Biochemist: The target is a DUF952 domain-containing protein from Paracholeplasma: MIIVNMPMALIDEQPLGISLLENNPFIHASTPELFHRVLPKLIDKTDLAIILIDETKLDSVVKYEDKNNNQLFYPHIYGPINRAAIVSIHPFVVKDGQWIPPERIASDFEF

The starting design is a 64-residue minibinder: SRRTRRIRFLRRELRVLRRELQAARQGRGPNPFFFNFPGFKSPVDIYRFLIRVVQRLLRRALRR

Structure prediction before any mutation:
């Protein structure tokens, strides 16, 4: 299971993620193990969505790459996200500077 | 067990983050500003934030 963050306004795109691909050859994703590392980028933003993806159902190629040369390999989705691969979509909620995982998926982040 | 693997991972991650914090204090290591982290004013503050997150996750895992 991999995780994509994007503005909530983009979740209706057909195909999903097409706007993100206009400026980058891939869509950034993370894993449950690495998601906490992404939080500093997200904590001050509003109106974000969290998209849980079954990568085995993606039509687009996924490559695990270490763009920062720090031995942390993040999934990069080289293409749009087909609907069949989407497990669920949730709002990204922050209270008092802390990310509040949706209750229904909190266990997915307890790998 | 899943819980044991999770605790082992979080302890390792905490050690890594503390090492990265120490490097950041010395002006070394990855510069988190390359990631455009507008809510944070220094790499040190980013690593302190991450350490607090991992400490909370570890405390939750140990209570189970």
């Amino acid at each position: 299971m991999i995780i994509v963050n994007m503005p909530m306004a983009l979740i209706d795109e057909q195909p999903l993620g097409i706007s993100l691909l206009e400026n980058n050859p891939f869509i950034h994703a993370s894993t449950p193990e690495l998601f906490h590392r992404v939080l500093p980028k997200l904590i001050d933003k509003t109106d974000l969505a969290i998209i849980l993806i079954d990568e085995t159902k993606l039509d687009s190629v996924v490559k695990y790459e270490d763009k920062n040369n720090n031995q942390l390999f993040y999934p990069h989705i080289y293409g749009p996200i087909n609907r069949a691969a989407i497990v669920s979509i949730h709002p990204f909620v922050v209270k008092d500077g802390q990310w509040i995982p949706p209750e229904r998926i909190a266990s997915d982040f307890e790998f | 067990s899943r819980r044991t693997r999770r605790i082992r991972f979080l302890r390792r991650e905490l050690r890594v983050l503390r090492r990265e914090l120490q490097a950041a204090r010395q002006g070394r290591g990855p510069n988190p500003f390359f990631f455009n982290f507008p809510g944070f004013k220094s790499p040190v503050d980013i690593y302190r934030f991450l350490i607090r997150v991992v400490q909370r996750l570890l405390r939750r895992a140990l209570r189970r």

Where do they meet?

Structural biologist: The binder's two helices and connecting loop cover target His36, Arg37, Leu39, Pro40, Lys41 and Ile43, and reach the target's tail at Glu110 and Phe111. All structures and binding effects here come from prediction, not laboratory measurement.

Biochemist: Binder Leu50 rests against target Arg37 and Pro40, and binder Arg56 hydrogen-bonds to target Gln98. Verdict on Leu50Phe with Arg56Lys?

Structural biologist: Strongly detrimental, by prediction. No reliable pose emerges. Phenylalanine may crowd the site, but either mutation could be responsible.

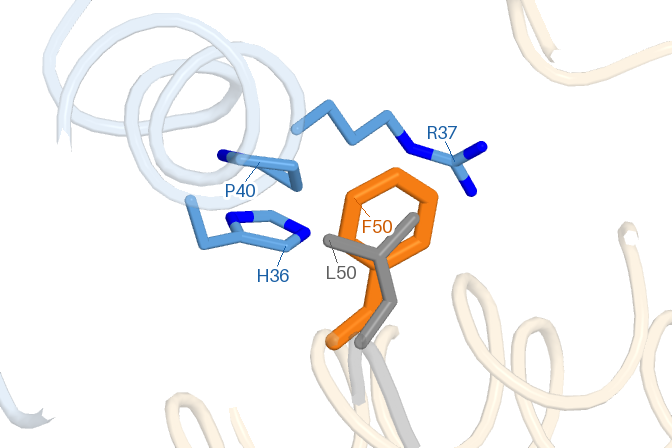
Leu50Phe, with the old side chain gray, the new one orange, and target His36, Arg37 and Pro40 blue. These views use one predicted model apiece and draw its polar contacts as dashes; the discussion ignores those that don't recur across predictions.

Biochemist: Binder Glu20 salt-bridges target Arg37, while binder Phe49 covers target Leu39, Pro40 and Ile43, and binder Val53 meets that same leucine. With Glu20Met, Phe49Tyr and Val53Ile, is the binder less sticky?

Structural biologist: Yes, it is predicted to be less sticky. Tyrosine hydrogen-bonds to the target Gly97 backbone but leaves target Leu39, and the other two new residues only graze the surface. Losing the salt bridge plausibly contributes.

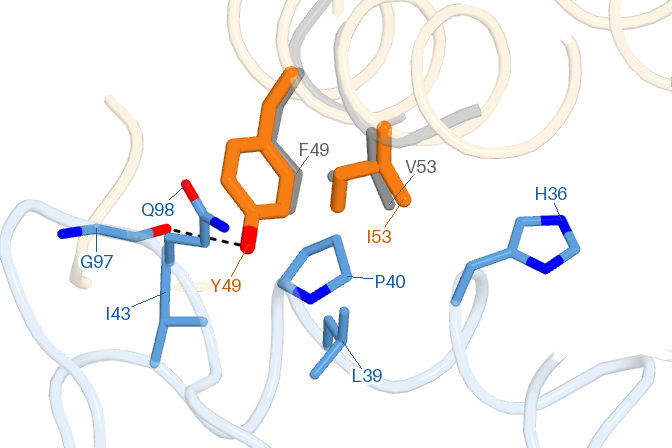
Phe49Tyr and Val53Ile near target Leu39, Pro40, Ile43 and Gly97.

Biochemist: Binder Phe9 lies against target Glu33 and Phe111. Does Phe9Arg with Phe49Met make a stronger or weaker binder than the incumbent, still our starting design?

Structural biologist: A much weaker one, as modelled, with no dependable pose. Removing two aromatic rings probably undermines packing at two separate patches.

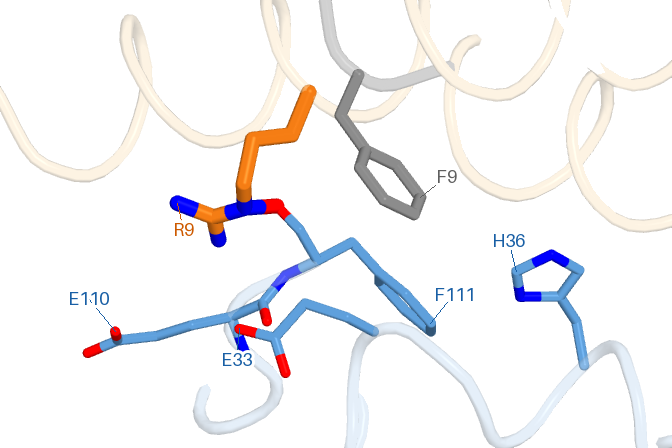
Phe9Arg beside target Glu33, His36, Glu110 and Phe111.

Biochemist: Binder Phe34 and Leu57 lack steady contacts, and the binder's Gly39 backbone hydrogen-bonds to target Asp44. How's binding affected by Phe34Tyr, Gly39Pro and Leu57Gln?

Structural biologist: Positively, in the prediction, so this becomes the incumbent. Tyrosine hydrogen-bonds to the target Arg37 backbone, proline rests on target Asp44, and glutamine brushes target His36. The added bond or a stiffer loop might help, but neither is isolated.

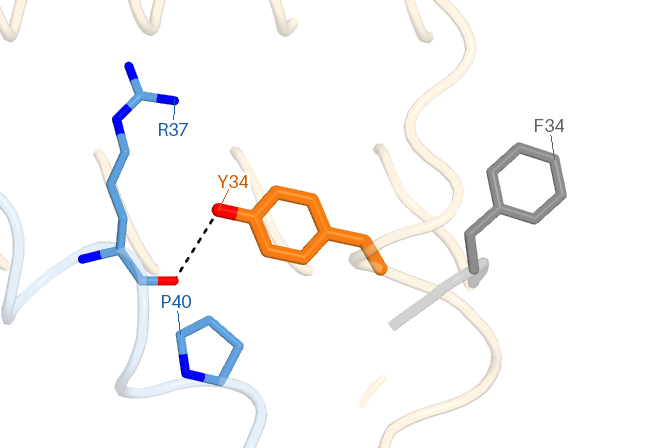
Phe34Tyr near target Arg37 and Pro40, with the old binder laid onto the new pose.

Biochemist: Binder Arg6 now hydrogen-bonds to the target Phe109 backbone and lies along target Glu110 and Phe111. True or false: Arg6Met, with Phe49Val at the hydrophobic patch, changes binding very little.

Structural biologist: False; predicted binding deteriorates sharply, leaving no trustworthy pose. Methionine cannot reproduce arginine's hydrogen bond, and valine is probably too short to replace the ring.

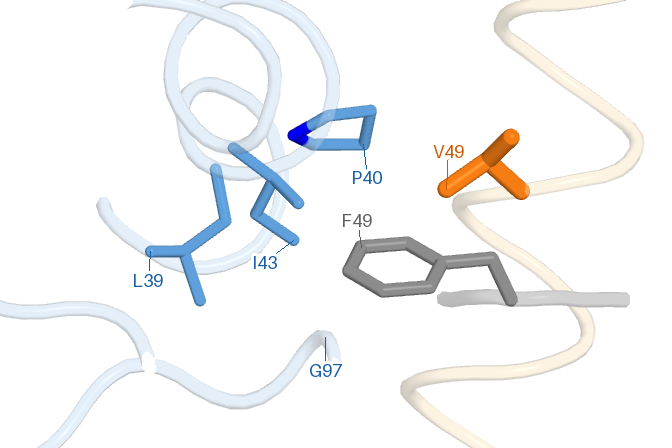
Phe49Val facing target Leu39, Pro40, Ile43 and Gly97.

Biochemist: Binder Glu13 hydrogen-bonds to target His36 and salt-bridges target Arg37. Verdict on Glu13Asp, with Arg6Lys and Phe9Glu opposite the target's tail?

Structural biologist: Highly detrimental, as computed, and the binder cannot be confidently placed. Lysine and aspartate preserve charge but shorten reach, while the new glutamate may repel target Glu33.

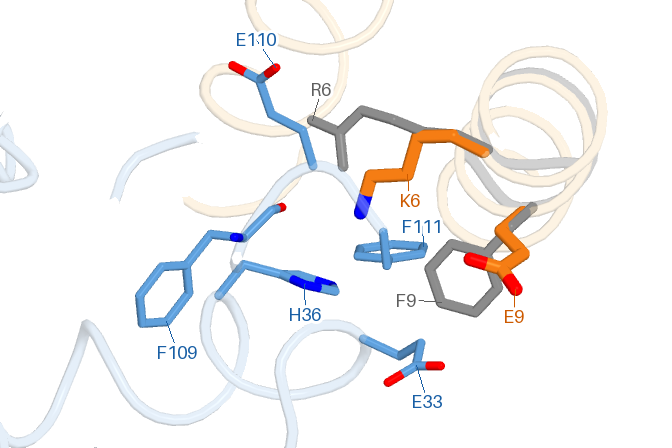
Arg6Lys and Phe9Glu laid onto the earlier design's pose, near target Glu33, Phe109, Glu110 and Phe111.

Biochemist: Binder Phe40 and Ile46 both touch target Pro40, the former also meeting target Ile43. With Phe40Pro and Ile46Ser, does the binder become less sticky?

Structural biologist: Yes, far less sticky in the model. The new proline meets target Lys41, serine stays on target Pro40, and other loop contacts rearrange. Reduced hydrophobic cover and a reshaped loop are likely causes.

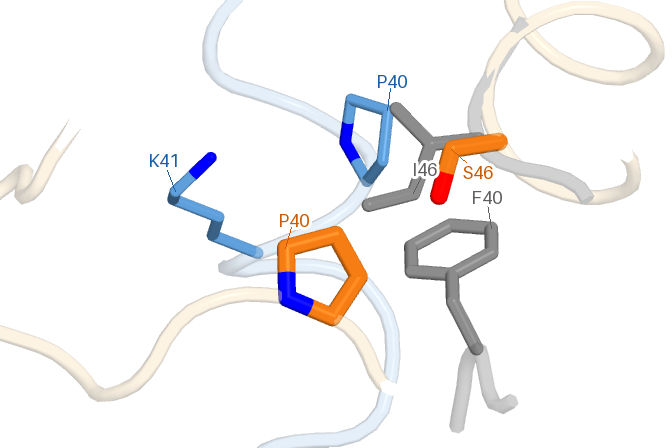
Phe40Pro and Ile46Ser near target Pro40 and Lys41, with the old binder laid onto the new pose.

Biochemist: Binder Val16 grazes target Arg37, and binder Phe37 leans on target Lys41. Which describes Val16Phe with Phe37Asn: stronger than the incumbent, or weaker?

Structural biologist: Much weaker, by prediction. The new ring meets target Arg37, which loses its contacts with binder Leu17 and Glu20, suggesting displacement. Asparagine only skims target Pro40 and Lys41.

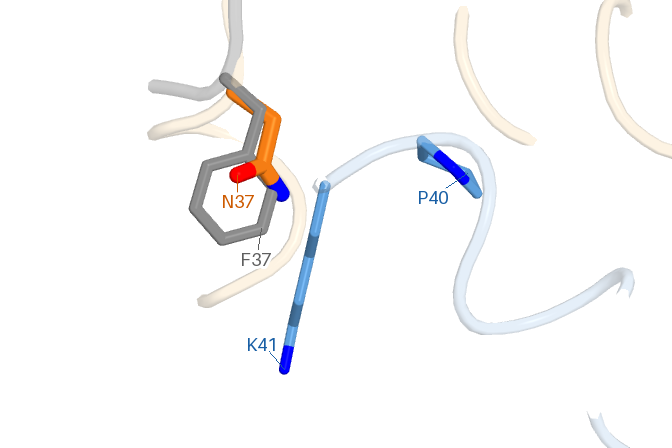
Phe37Asn beside target Pro40 and Lys41.

Biochemist: Binder Pro38 brushes target Pro40 and Asp44, while binder Val16 and Tyr34 face target Arg37. How's binding affected by Val16Asn, Tyr34Phe and Pro38Gly?

Structural biologist: It isn't, really, as modelled, so the incumbent stays. The light contacts persist and tyrosine's hydrogen bond disappears. That bond may be dispensable, or offset by new ones from binder Arg2 to the backbone of target Ser107 and Glu110.

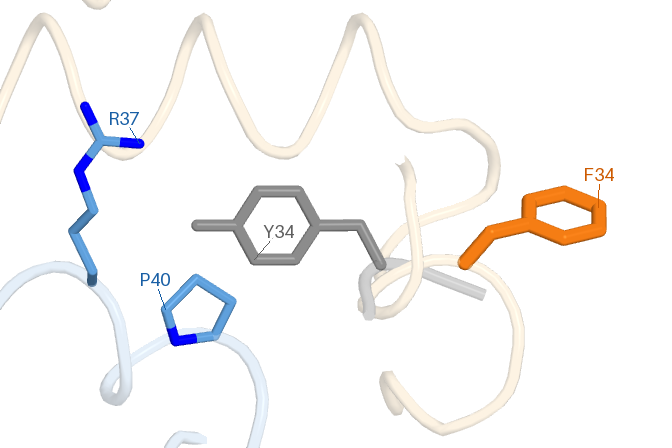
Tyr34Phe beside target Arg37 and Pro40.

Biochemist: The incumbent's Arg2 rests on target Phe111. True or false: Arg2Ile, with Pro38Asp at that lightly touching loop position, changes binding very little.

Structural biologist: False; computed binding deteriorates. Both replacements make only glancing contact, and binder Phe37 leaves target Lys41. Isoleucine may lack reach, and aspartate may repel target Asp44.

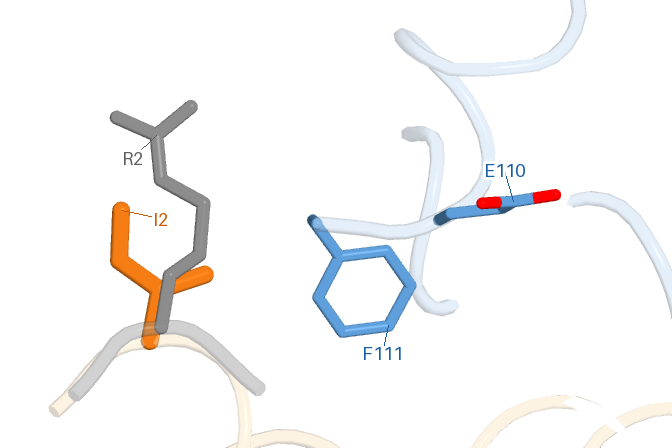
Arg2Ile near target Glu110 and Phe111.

Biochemist: Binder Phe33 touches target Lys41, and binder Leu50 sits on target Pro40. Verdict on Phe33Glu with Leu50Val?

Structural biologist: Beneficial, by prediction, and both carry forward. Valine nestles against target His36, Arg37 and Pro40, while glutamate just reaches target Asn68. A compact side chain may seat the helix better, although either mutation could supply the gain.

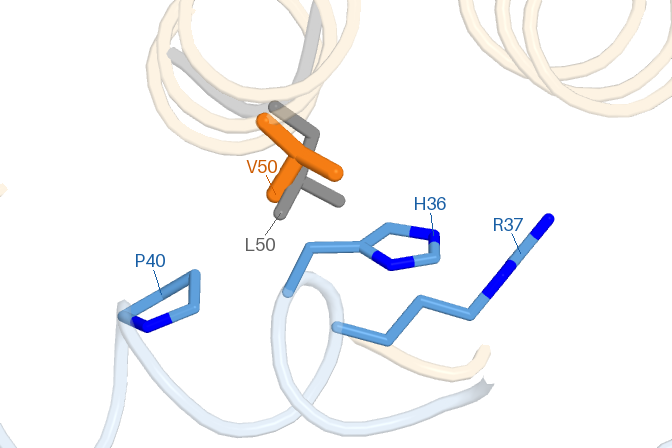
Leu50Val beside target His36, Arg37 and Pro40.

Biochemist: Binder Arg6 still contacts target Phe109 and Glu110, and binder Val53 meets target Leu39. With Arg6Glu and Val53Ala, is the binder less sticky?

Structural biologist: Yes, it is expected to be much less sticky. The pose shifts, with glutamate grazing target Glu33 and alanine scarcely reaching target Leu39. Charge reversal near the acidic tail and thinner packing could both contribute.

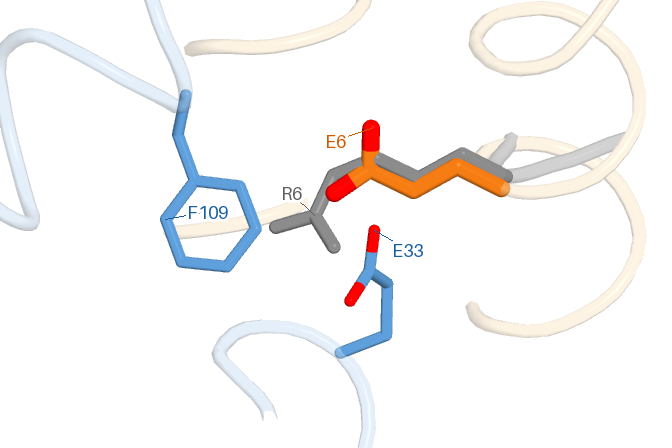
Arg6Glu near target Glu33 and Phe109, with the old binder laid onto the new pose.

Biochemist: Binder Leu17 lies against target Arg37, and binder Arg56 against target Gln98. Is the Leu17Trp and Arg56Val variant stronger or weaker than the incumbent?

Structural biologist: Far weaker, as computed. Tryptophan keeps the contact, but the binder's Glu20 salt bridge disappears, and valine finds no steady partner. As with Val16Phe, bulk near target Arg37 may disrupt charge pairing.

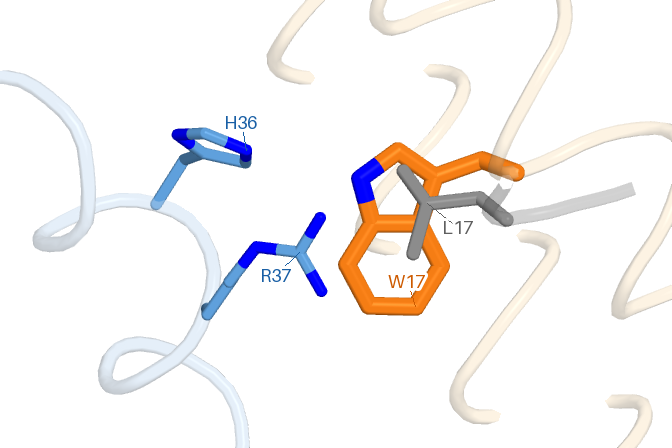
Leu17Trp beside target His36 and Arg37.

Biochemist: Binder Phe37 covers target Pro40 and Lys41, and binder Ile46 shares that proline. How's binding affected by Phe37Leu and Ile46Val?

Structural biologist: Positively, in the model, giving a new incumbent. Both smaller residues keep their partners, while binder Arg2 gains a hydrogen bond to the target Glu110 backbone and binder Arg6 regains target Phe111. The local contacts don't explain the gain.

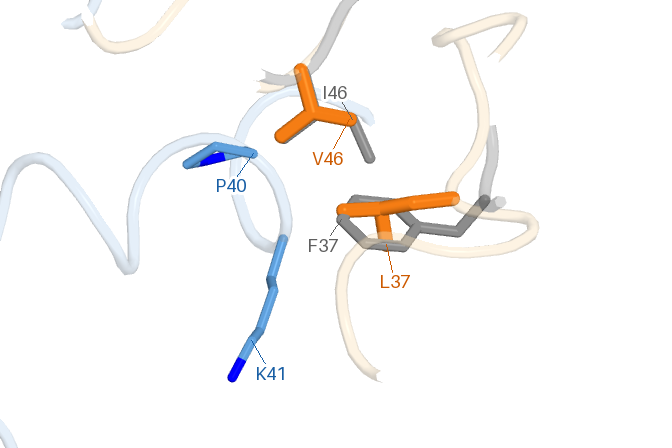
Phe37Leu and Ile46Val beside target Pro40 and Lys41.

Biochemist: Binder Leu37 now covers target Pro40 and Lys41, and binder Arg64 salt-bridges target Glu110. True or false: Leu37Tyr with Arg64Lys changes binding very little.

Structural biologist: False; modelled binding deteriorates. Tyrosine retains only target Lys41, and the new lysine makes no steady contact. Contacts gained elsewhere in the loop apparently fail to compensate.

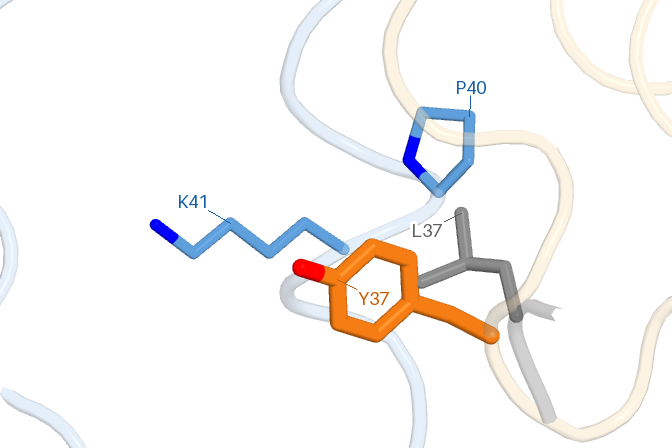
Leu37Tyr beside target Pro40 and Lys41.

Biochemist: Binder Phe40 shares target Pro40 with binder Leu37. With Leu37Trp and Phe40Leu, does the binder become less sticky?

Structural biologist: Yes, far less, by prediction. The new leucine stays on target Pro40, but tryptophan moves to target Lys45. Binder Glu33 loses its salt bridge to target Lys41, and binder Tyr34 its hydrogen bond, suggesting the large ring distorts the loop.

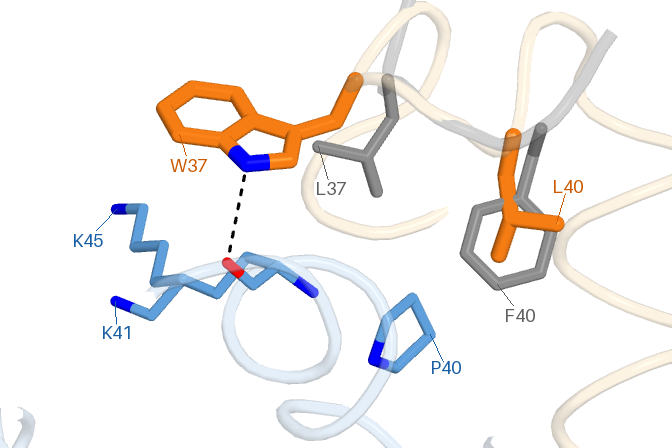
Leu37Trp and Phe40Leu near target Pro40, Lys41 and Lys45.

Biochemist: Binder Glu20 and Glu33 pair with target Arg37 and Lys41 respectively, and binder Pro39 touches target Asp44. Do Glu20Ile, Glu33Asp and Pro39Val make a stronger binder or a weaker one?

Structural biologist: A much weaker one, as predicted. Isoleucine grazes target Arg37, aspartate hydrogen-bonds to target Asn68 and Tyr74, and valine keeps target Asp44. Losing both salt bridges is the likeliest explanation.

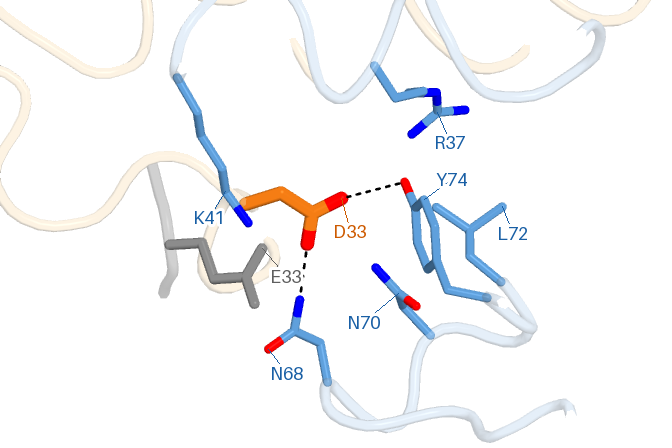
Glu33Asp near target Arg37, Lys41, Asn68 and Tyr74.

Biochemist: Which design comes out best overall?

Structural biologist: The one carrying Phe33Glu, Phe34Tyr, Phe37Leu, Gly39Pro, Ile46Val, Leu50Val and Leu57Gln. It has a confidently modelled interface and is predicted to bind far better than the start: SRRTRRIRFLRRELRVLRRELQAARQGRGPNPEYFNLPPFKSPVDVYRFVIRVVQRQLRRALRR

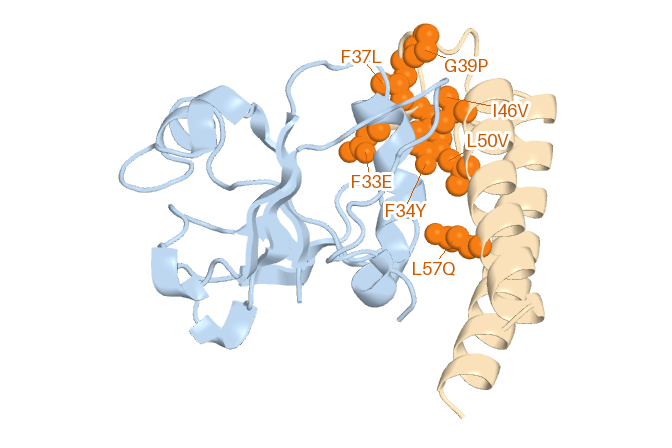
The final complex, with the target pale blue, the binder pale orange, and side chains that differ from the start as orange spheres.

Biochemist: What does this target want from a binder?

Structural biologist: The predictions favor hydrophobic cover over target Leu39, Pro40 and Ile43: phenylalanines at binder positions 40 and 49, with modest aliphatic side chains at 37, 46, 50 and 53. They favor binder glutamates at 13 and 20 for target Arg37, and at 33 for target Lys41. The target's tail suits binder Phe9 and arginines at 2, 6, 60 and 64.

They disfavor added bulk at binder positions 16, 17 and 50, asparagine, tyrosine or tryptophan at 37, acids at 6 or 9, and giving up the salt bridges or binder Phe49. Since every variant combines mutations, each single-position preference remains an inference.